The target is an exonuclease domain-containing protein from the Neocallimastigaceae, and the sequence used here may be a single domain of it. The binding site consists mostly of loops, including the N-terminal segment, with small contributions from helix and strand.

Target sequence: MKSNKVHQTPQPFKYYCVIDYEATCEEGGGLDYPNEIIEFPAVLVRSWTNTIVDEFHEYVKPVNQPILTQYCKDLTGITQEQVDEADYFPKVLENFEKWLSLYSEFPYENICFVTDGPWDIRDFIRKQCMVSQIERPIYFYKWNNLRKTFKHFYKLDNQKRLNEMLDYLGMTFEGHEHCGLDDTRNITRIVQCMLASKCYFKYNMEYPQSKKQ

The starting design is a helical minibinder of 93 residues: MTIEERLDKAMDWIYDAKTSNEEEFEEFEEAVEERGFEINDYSYLAFGYFIARDKAGDKEIAELIYELGRELAEKDGELEVFEELEKLIKENQ

Computed backbone of the complex, before any changes:
Amino acid sequence: MKSNKVHQTPQPFKYYCVIDYEATCEEGGGLDYPNEIIEFPAVLVRSWTNTIVDEFHEYVKPVNQPILTQYCKDLTGITQEQVDEADYFPKVLENFEKWLSLYSEFPYENICFVTDGPWDIRDFIRKQCMVSQIERPIYFYKWNNLRKTFKHFYKLDNQKRLNEMLDYLGMTFEGHEHCGLDDTRNITRIVQCMLASKCYFKYNMEYPQSKKQ
Amino acid sequence: MTIEERLDKAMDWIYDAKTSNEEEFEEFEEAVEERGFEINDYSYLAFGYFIARDKAGDKEIAELIYELGRELAEKDGELEVFEELEKLIKENQ
Repeated sequence: MKSNKVHQTPQPFKYYCVIDYEATCEEGGGLDYPNEIIEFPAVLVRSWTNTIVDEFHEYVKPVNQPILTQYCKDLTGITQEQVDEADYFPKVLENFEKWLSLYSEFPYENICFVTDGPWDIRDFIRKQCMVSQIERPIYFYKWNNLRKTFKHFYKLDNQKRLNEMLDYLGMTFEGHEHCGLDDTRNITRIVQCMLASKCYFKYNMEYPQSKKQ
Repeated sequence: MTIEERLDKAMDWIYDAKTSNEEEFEEFEEAVEERGFEINDYSYLAFGYFIARDKAGDKEIAELIYELGRELAEKDGELEVFEELEKLIKENQ
């Protein structure tokens, strides 16, 4: 059924780009584990129409941990062959920027990145940029942590994990859990549901600028 | 093209215009709110018309946005709102 939706409050961004990295890992690894990104999925949502307009998906070859642990393969479903055949992160990032450039001009100010929790852009990008000897992309200094947006919009006491957010909305996970692309698609389903409910998405995370004297 | 399709294309252009003219958008937004109006699709159309006409000099897109804005406002019984937004635009001349 077509809606005569001629009077609505526009979102502050033209696009929302959902990212959910997978990274190298081992059993018992903590927050200080030297993760390297091995899967780079992204889903682009056009805010005005609340539609998925494109997806980006590439595997990434790790530098310091070129052989995946069995634990990592079991958790993520990523094979050794997939990472062995992939480009290193700087080239994958270049490909990602080429993809974003189909929709926005650098530095992509009308795109707001959305993640499930703070870790993908705050920690995984930080660790990866150190390994790859590149600077943090300027467009990853501010983003939206969906867990914070979800908690505040629904006035909840605590942040919810991905499956808990789906459960709250009466939705079930589609596809294979811990598959980076399927995780990203399900996070996107949550974002779309919240957009339909008139949630106003803004930056709520900021990576600190380093001051040197 | 349907009204929805025209609005969709206009909003795509307006988002790019907003990003390229951030200071003008902030000033316009403040003026809209000072007049007691909401930031909504009508205020975005009025802003788009201002930028297309006065900054880009693109008569074709300016006419498209203006005609669309008036059609929507007339259909919704909101012509007074759109006309007040027009006055904000004309004050920049």

The binder's first helix supplies most of the initial interface. Its Asp8 and Asp12 form salt bridges with target Arg46, and its Asp16 pairs with target Lys14. Binder Leu7 and Met11 lie against target Trp48, and binder Tyr15 against target Phe13 and Lys14. Helices 3 and 4 meet the target's N-terminal segment.

All structures here come from models, and every effect on binding is calculated from them rather than measured. Each mutant changes the binder and is compared with the running best, which is initially the starting design.

Leu72Met + Asp76Glu is predicted to leave binding about the same. In helix 4, Leu72 rests against target Val6, whereas methionine finds no lasting partner. Asp76 only grazes the target, while the longer glutamate reaches target Lys5, and binder Asp8 gains contact with target Thr49. The gains may offset the loss, and neither change is kept.

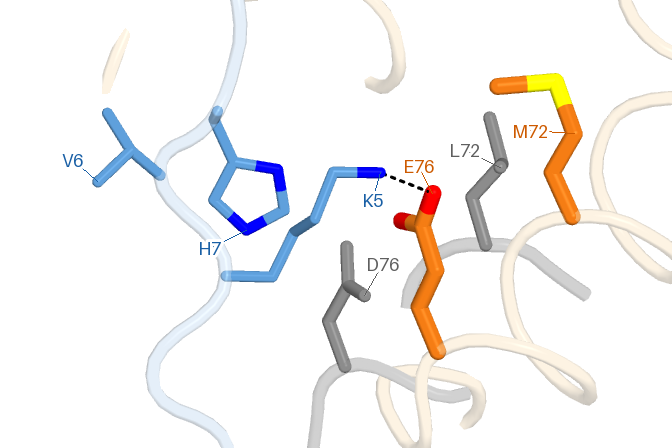
Leu72Met + Asp76Glu near target Lys5, Val6 and His7, with old side chains in gray, new ones in orange and target residues in blue. These views use one predicted model apiece and draw its polar contacts as dashes; the text goes by what most predictions agree on, which may be fewer bonds.

Met11Ser is strongly disfavored by the calculation and is dropped. In helix 1, methionine lies against target Pro10 and Trp48; with serine, the binder cannot be placed reliably. A short polar side chain is probably a poor substitute for a long hydrophobic one against these rings.

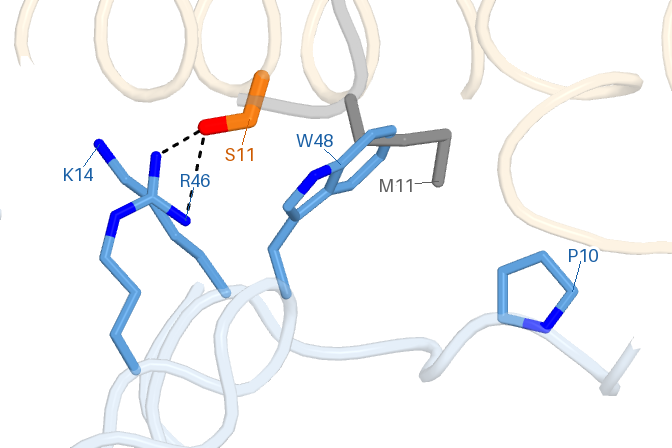
Met11Ser beside target Pro10, Lys14, Arg46 and Trp48.

Phe25Trp + Gly69Phe is predicted to improve binding and becomes the running best. Neither position, in helices 2 and 4 respectively, touches the target consistently before or after, so the contacts do not explain the gain. The larger side chains may alter the binder's own packing, but their effects cannot be separated.

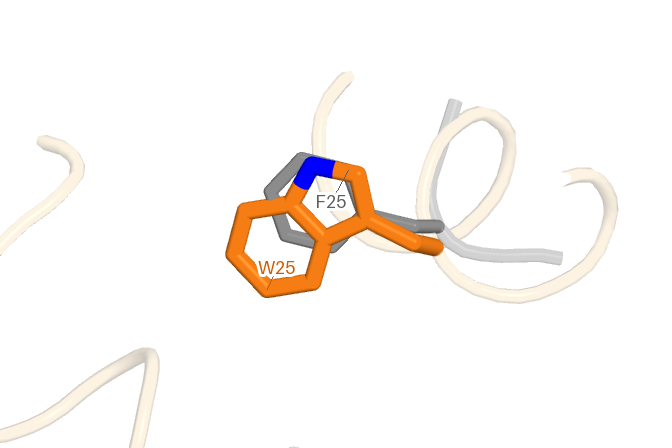
Phe25Trp, with no target residue near enough to be drawn.

Tyr44Phe makes little difference to predicted binding and is not retained. Either ring at this helix 3 position sits against target Pro10, and binder Asp41 adds packing with target His7. The tyrosine hydroxyl appears dispensable.

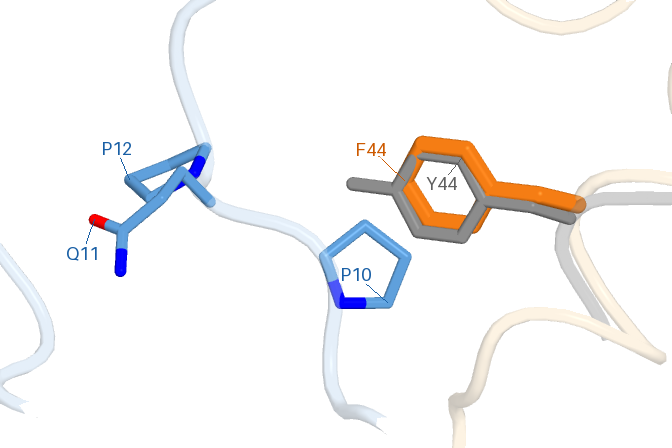
Tyr44Phe next to target Pro10, Gln11 and Pro12.

Lys18Ser is expected to hurt binding greatly, so lysine stays. This loop residue hydrogen-bonds to the backbone of target Pro12 in the starting design, but only brushes it in the running best. The mutant yields no dependable model of the complex, a larger effect than so light a contact can explain.

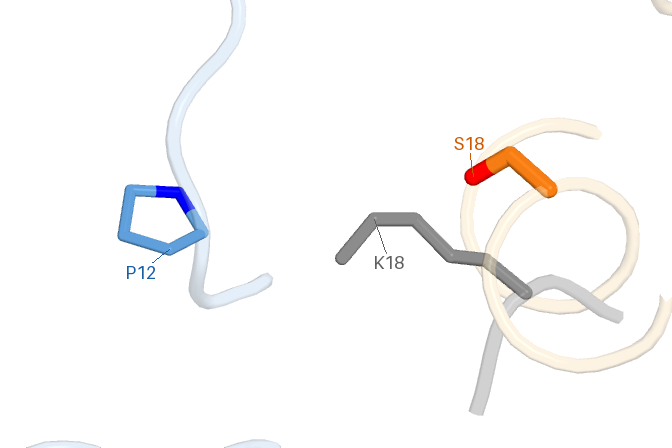
Lys18Ser near target Pro12.

Glu24Arg + Tyr44Phe is predicted to bind worse and is set aside. Position 24, in helix 2, has no regular target partner with either charge, and Phe44 still meets target Pro10. Elsewhere, binder Asp12 loses its salt bridge with target Arg46, which may contribute to the decline.

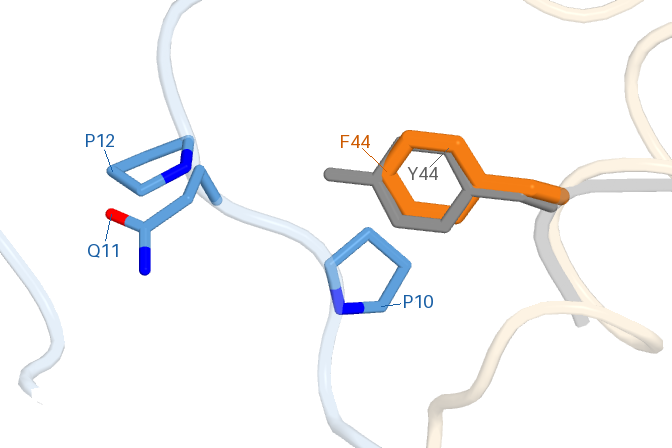
The Tyr44Phe change with target Pro10, Gln11 and Pro12.

Tyr15Arg + Tyr44Gln is predicted to impair binding severely and is rejected. Binder Tyr15 hydrogen-bonds to the backbone of target Gln11 and lies against target Phe13 and Lys14, while binder Tyr44 covers target Pro10. With both rings replaced by flexible polar side chains, the binder's placement becomes uncertain. Lost aromatic packing is a plausible cause, and target Lys14 may also repel the arginine.

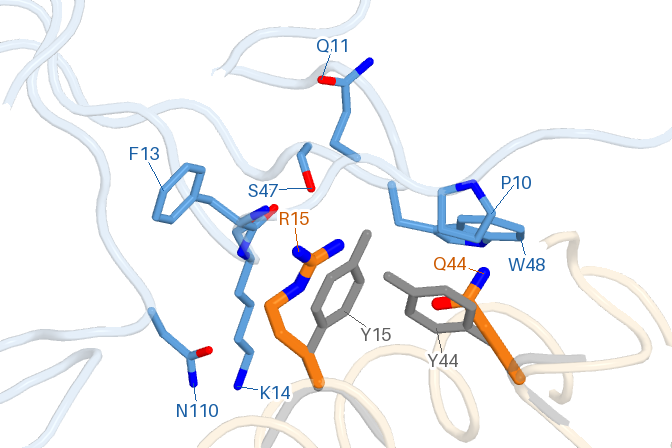
Tyr15Arg + Tyr44Gln laid onto the earlier design's pose, near target Pro10, Gln11, Phe13, Lys14 and Trp48.

Ile14Leu + Tyr44Phe + Leu85Phe is disfavored by the calculation, and the running best stands. Positions 14 and 85, in helices 1 and 5, make no persistent target contact, and Phe44 stays on target Pro10. Binder Tyr15 gains target Trp48, but binder Met11 leaves target Pro10. The salt bridge from binder Asp12 to target Arg46 and the hydrogen bond from binder Asp41 to target His7 also disappear. Repacking within the binder may have shifted its binding face.

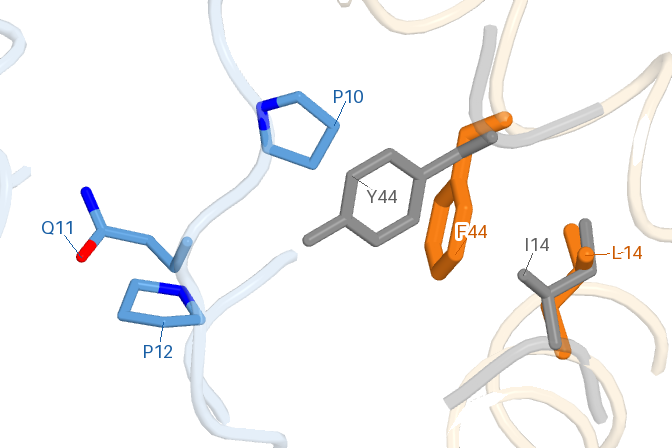
Ile14Leu and Tyr44Phe, shown with target Pro10, Gln11 and Pro12.

Lys55Glu is expected neither to help nor to hurt, and is not adopted. Neither side chain at this helix 3 position engages the target steadily, which may be why reversing the charge is tolerated.

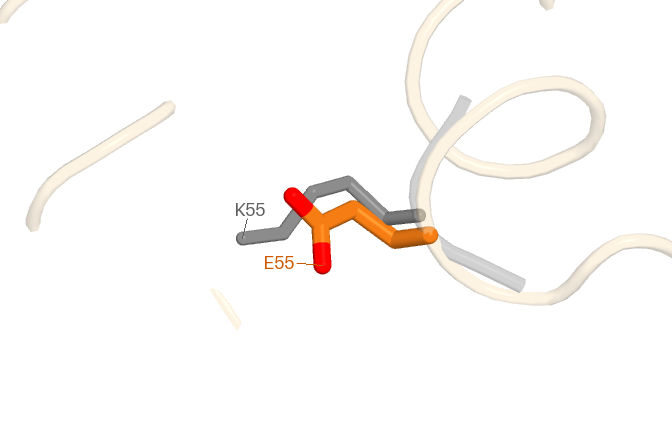
Lys55Glu, with no target residue close enough to show.

Asp8Glu + Ala17Ile + Asn21Pro is predicted to bind far worse and is discarded. In the running best, Asp8 hydrogen-bonds with target Arg46 and Trp48 and nestles against target Trp48 and Thr49. Binder Ala17 in helix 1 and Asn21 in helix 2 have no consistent target partners. The mutant gives no trustworthy bound arrangement. A longer acid, added bulk or a more rigid backbone could each be responsible.

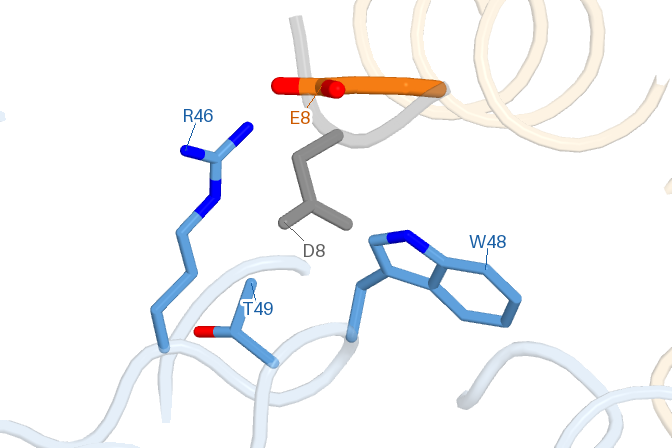
Asp8Glu beside target Arg46, Trp48 and Thr49.

With Glu24Arg alone, predicted binding is essentially unchanged, and glutamate stays. Again neither side chain has a lasting target contact. Glu24Arg and Tyr44Phe are thus each about neutral singly but disfavored together, so tolerated changes cannot be assumed to combine harmlessly.

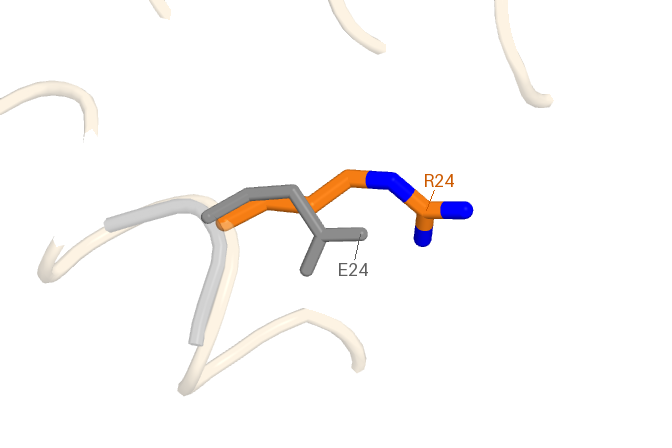
Glu24Arg, with no target residue within drawing range.

Asp12Trp + Tyr15Asn + Tyr42Trp is heavily disfavored by the calculation and goes no further. Before the changes, Asp12 forms salt bridges with target Lys14 and Arg46, Tyr15 covers target Phe13 and Lys14, and Tyr42 in helix 3 touches target His7. Afterward, the model cannot settle on how the binder sits. Losing an acid between basic residues and losing the ring at position 15 are both likely costs, though no change is isolated.

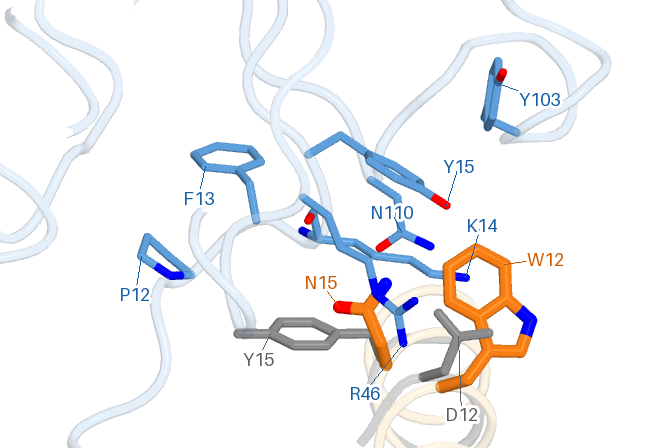
Asp12Trp and Tyr15Asn laid onto the earlier design's pose, near target Phe13, Lys14, Arg46 and Asn110.

Asn21Pro is expected to help binding and is carried forward. Where asparagine has no stable contact, the proline ring rests against target Phe13. Binder Glu22 now meets target Tyr203, hydrogen-bonding to its backbone, and no longer lies near the like charge of target Glu109. Binder Trp25 reaches target Pro10 as binder Met11 leaves it, and binder Asp8 loses its hydrogen bond to target Trp48. Proline often suits the start of a helix and may position helix 2 against the target here. The earlier triple mutant containing it therefore probably suffers from Asp8Glu, Ala17Ile or the combination.

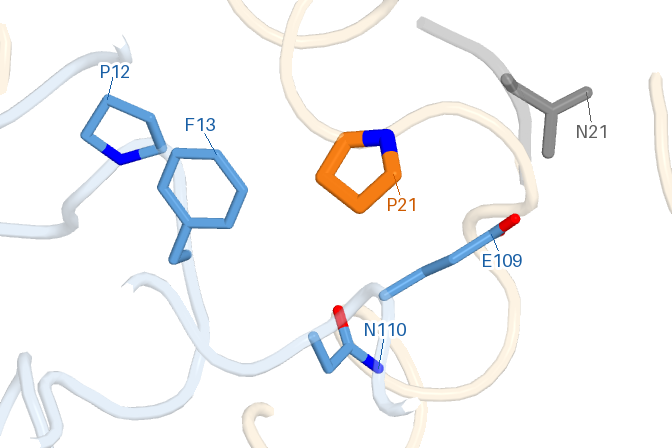
Asn21Pro, with the old binder laid onto the new pose, near target Pro12, Phe13, Glu109 and Asn110.

Arg35Asn + Tyr44Phe + Phe82Leu is favored by the calculation and becomes the running best. Positions 35 and 82, in helices 2 and 5, have no sustained target contact, and Phe44 keeps the packing with target Pro10. The new contacts involve target Met1: binder Glu38 and Asn40 hydrogen-bond to its backbone, and binder Tyr42 lies against it. Binder Glu22 meanwhile loses its hydrogen bond to target Tyr203. Engaging the target's N-terminus may explain the gain, but no single change can be credited.

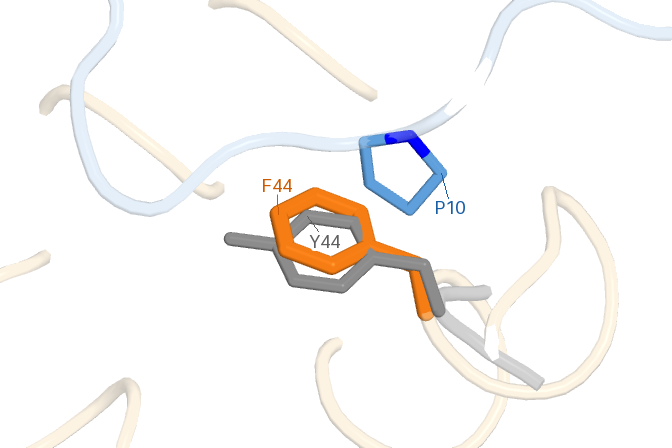
Tyr44Phe against target Pro10.

Tyr15Gln is predicted to impair binding, so tyrosine remains. Glutamine preserves the hydrogen bond to the backbone of target Gln11 and the contact with target Lys14, but loses target Phe13, Trp48 and Asn110. Binder Leu7 gains target Gln8, while binder Ile39 leaves target Pro10 and binder Asp76 loses a hydrogen bond with target Lys5. This single change suggests that the broad aromatic ring matters in addition to the hydrogen bond.

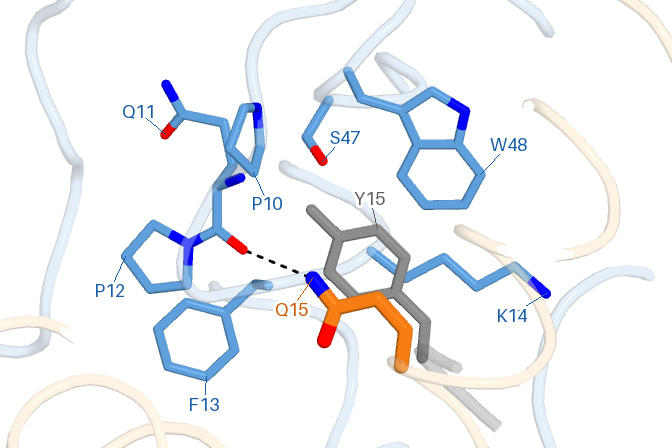
Tyr15Gln among target Gln11, Phe13, Lys14 and Trp48.

Asp16Val + Pro21Ala + Phe44Tyr is expected to hurt binding badly and is not kept. In the running best, Asp16 pairs with target Lys14, Pro21 touches target Phe13 and Glu109, and Phe44 meets target Pro10. No reliable complex emerges for the mutant. Since tyrosine and phenylalanine behave alike when exchanged alone at position 44, the lost acid and proline are the likelier causes.

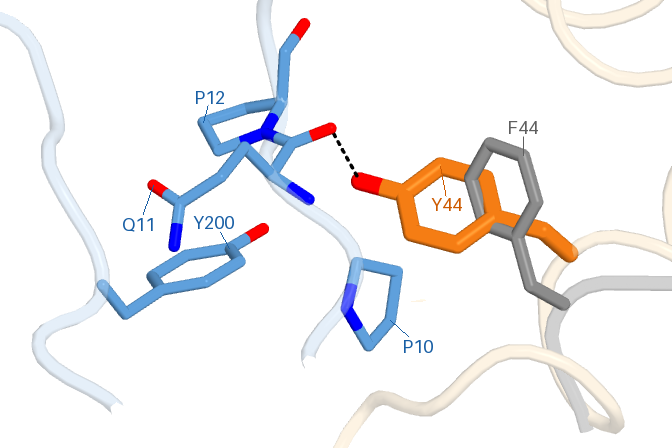
Phe44Tyr near target Pro10, Gln11, Pro12 and Tyr200.

The best design overall carries Asn21Pro + Phe25Trp + Arg35Asn + Tyr44Phe + Gly69Phe + Phe82Leu. It is predicted to bind far better than the start, and its interface is modelled with confidence.

Final sequence: MTIEERLDKAMDWIYDAKTSPEEEWEEFEEAVEENGFEINDYSFLAFGYFIARDKAGDKEIAELIYELFRELAEKDGELEVLEELEKLIKENQ

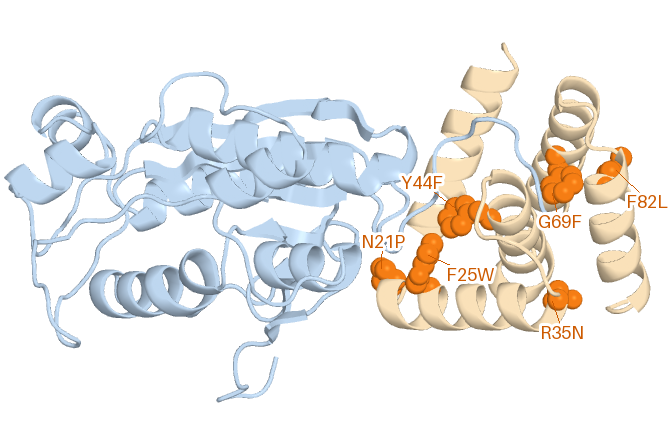
The final complex, with the target in pale blue, the binder in pale orange and side chains that differ from the start as orange spheres.

For this target, the predictions favor a first helix that combines acids with large hydrophobic or aromatic side chains. Binder Asp8, Asp12 and Asp16 face target Arg46 and Lys14, binder Met11 covers target Trp48, and binder Tyr15 offers both a ring and a hydrogen bond. Single changes support Met11, Tyr15 and Lys18 directly, whereas the case for the acids rests on their contacts and on combined changes.

Beyond that helix, the calculations favor proline at binder position 21 against target Phe13, and accept tyrosine or phenylalanine at 44 against target Pro10. In the final model, binder Trp25 spans target Pro10 to Pro12 and Tyr200, while binder Phe37, Tyr42, Phe69, Val81 and Leu85 give target Met1 a hydrophobic surround, although their individual contributions are untested. The predictions argue against replacing Met11 or Tyr15 with smaller polar residues, shortening Lys18 to serine, or making combined changes that disturb the aspartates of helix 1.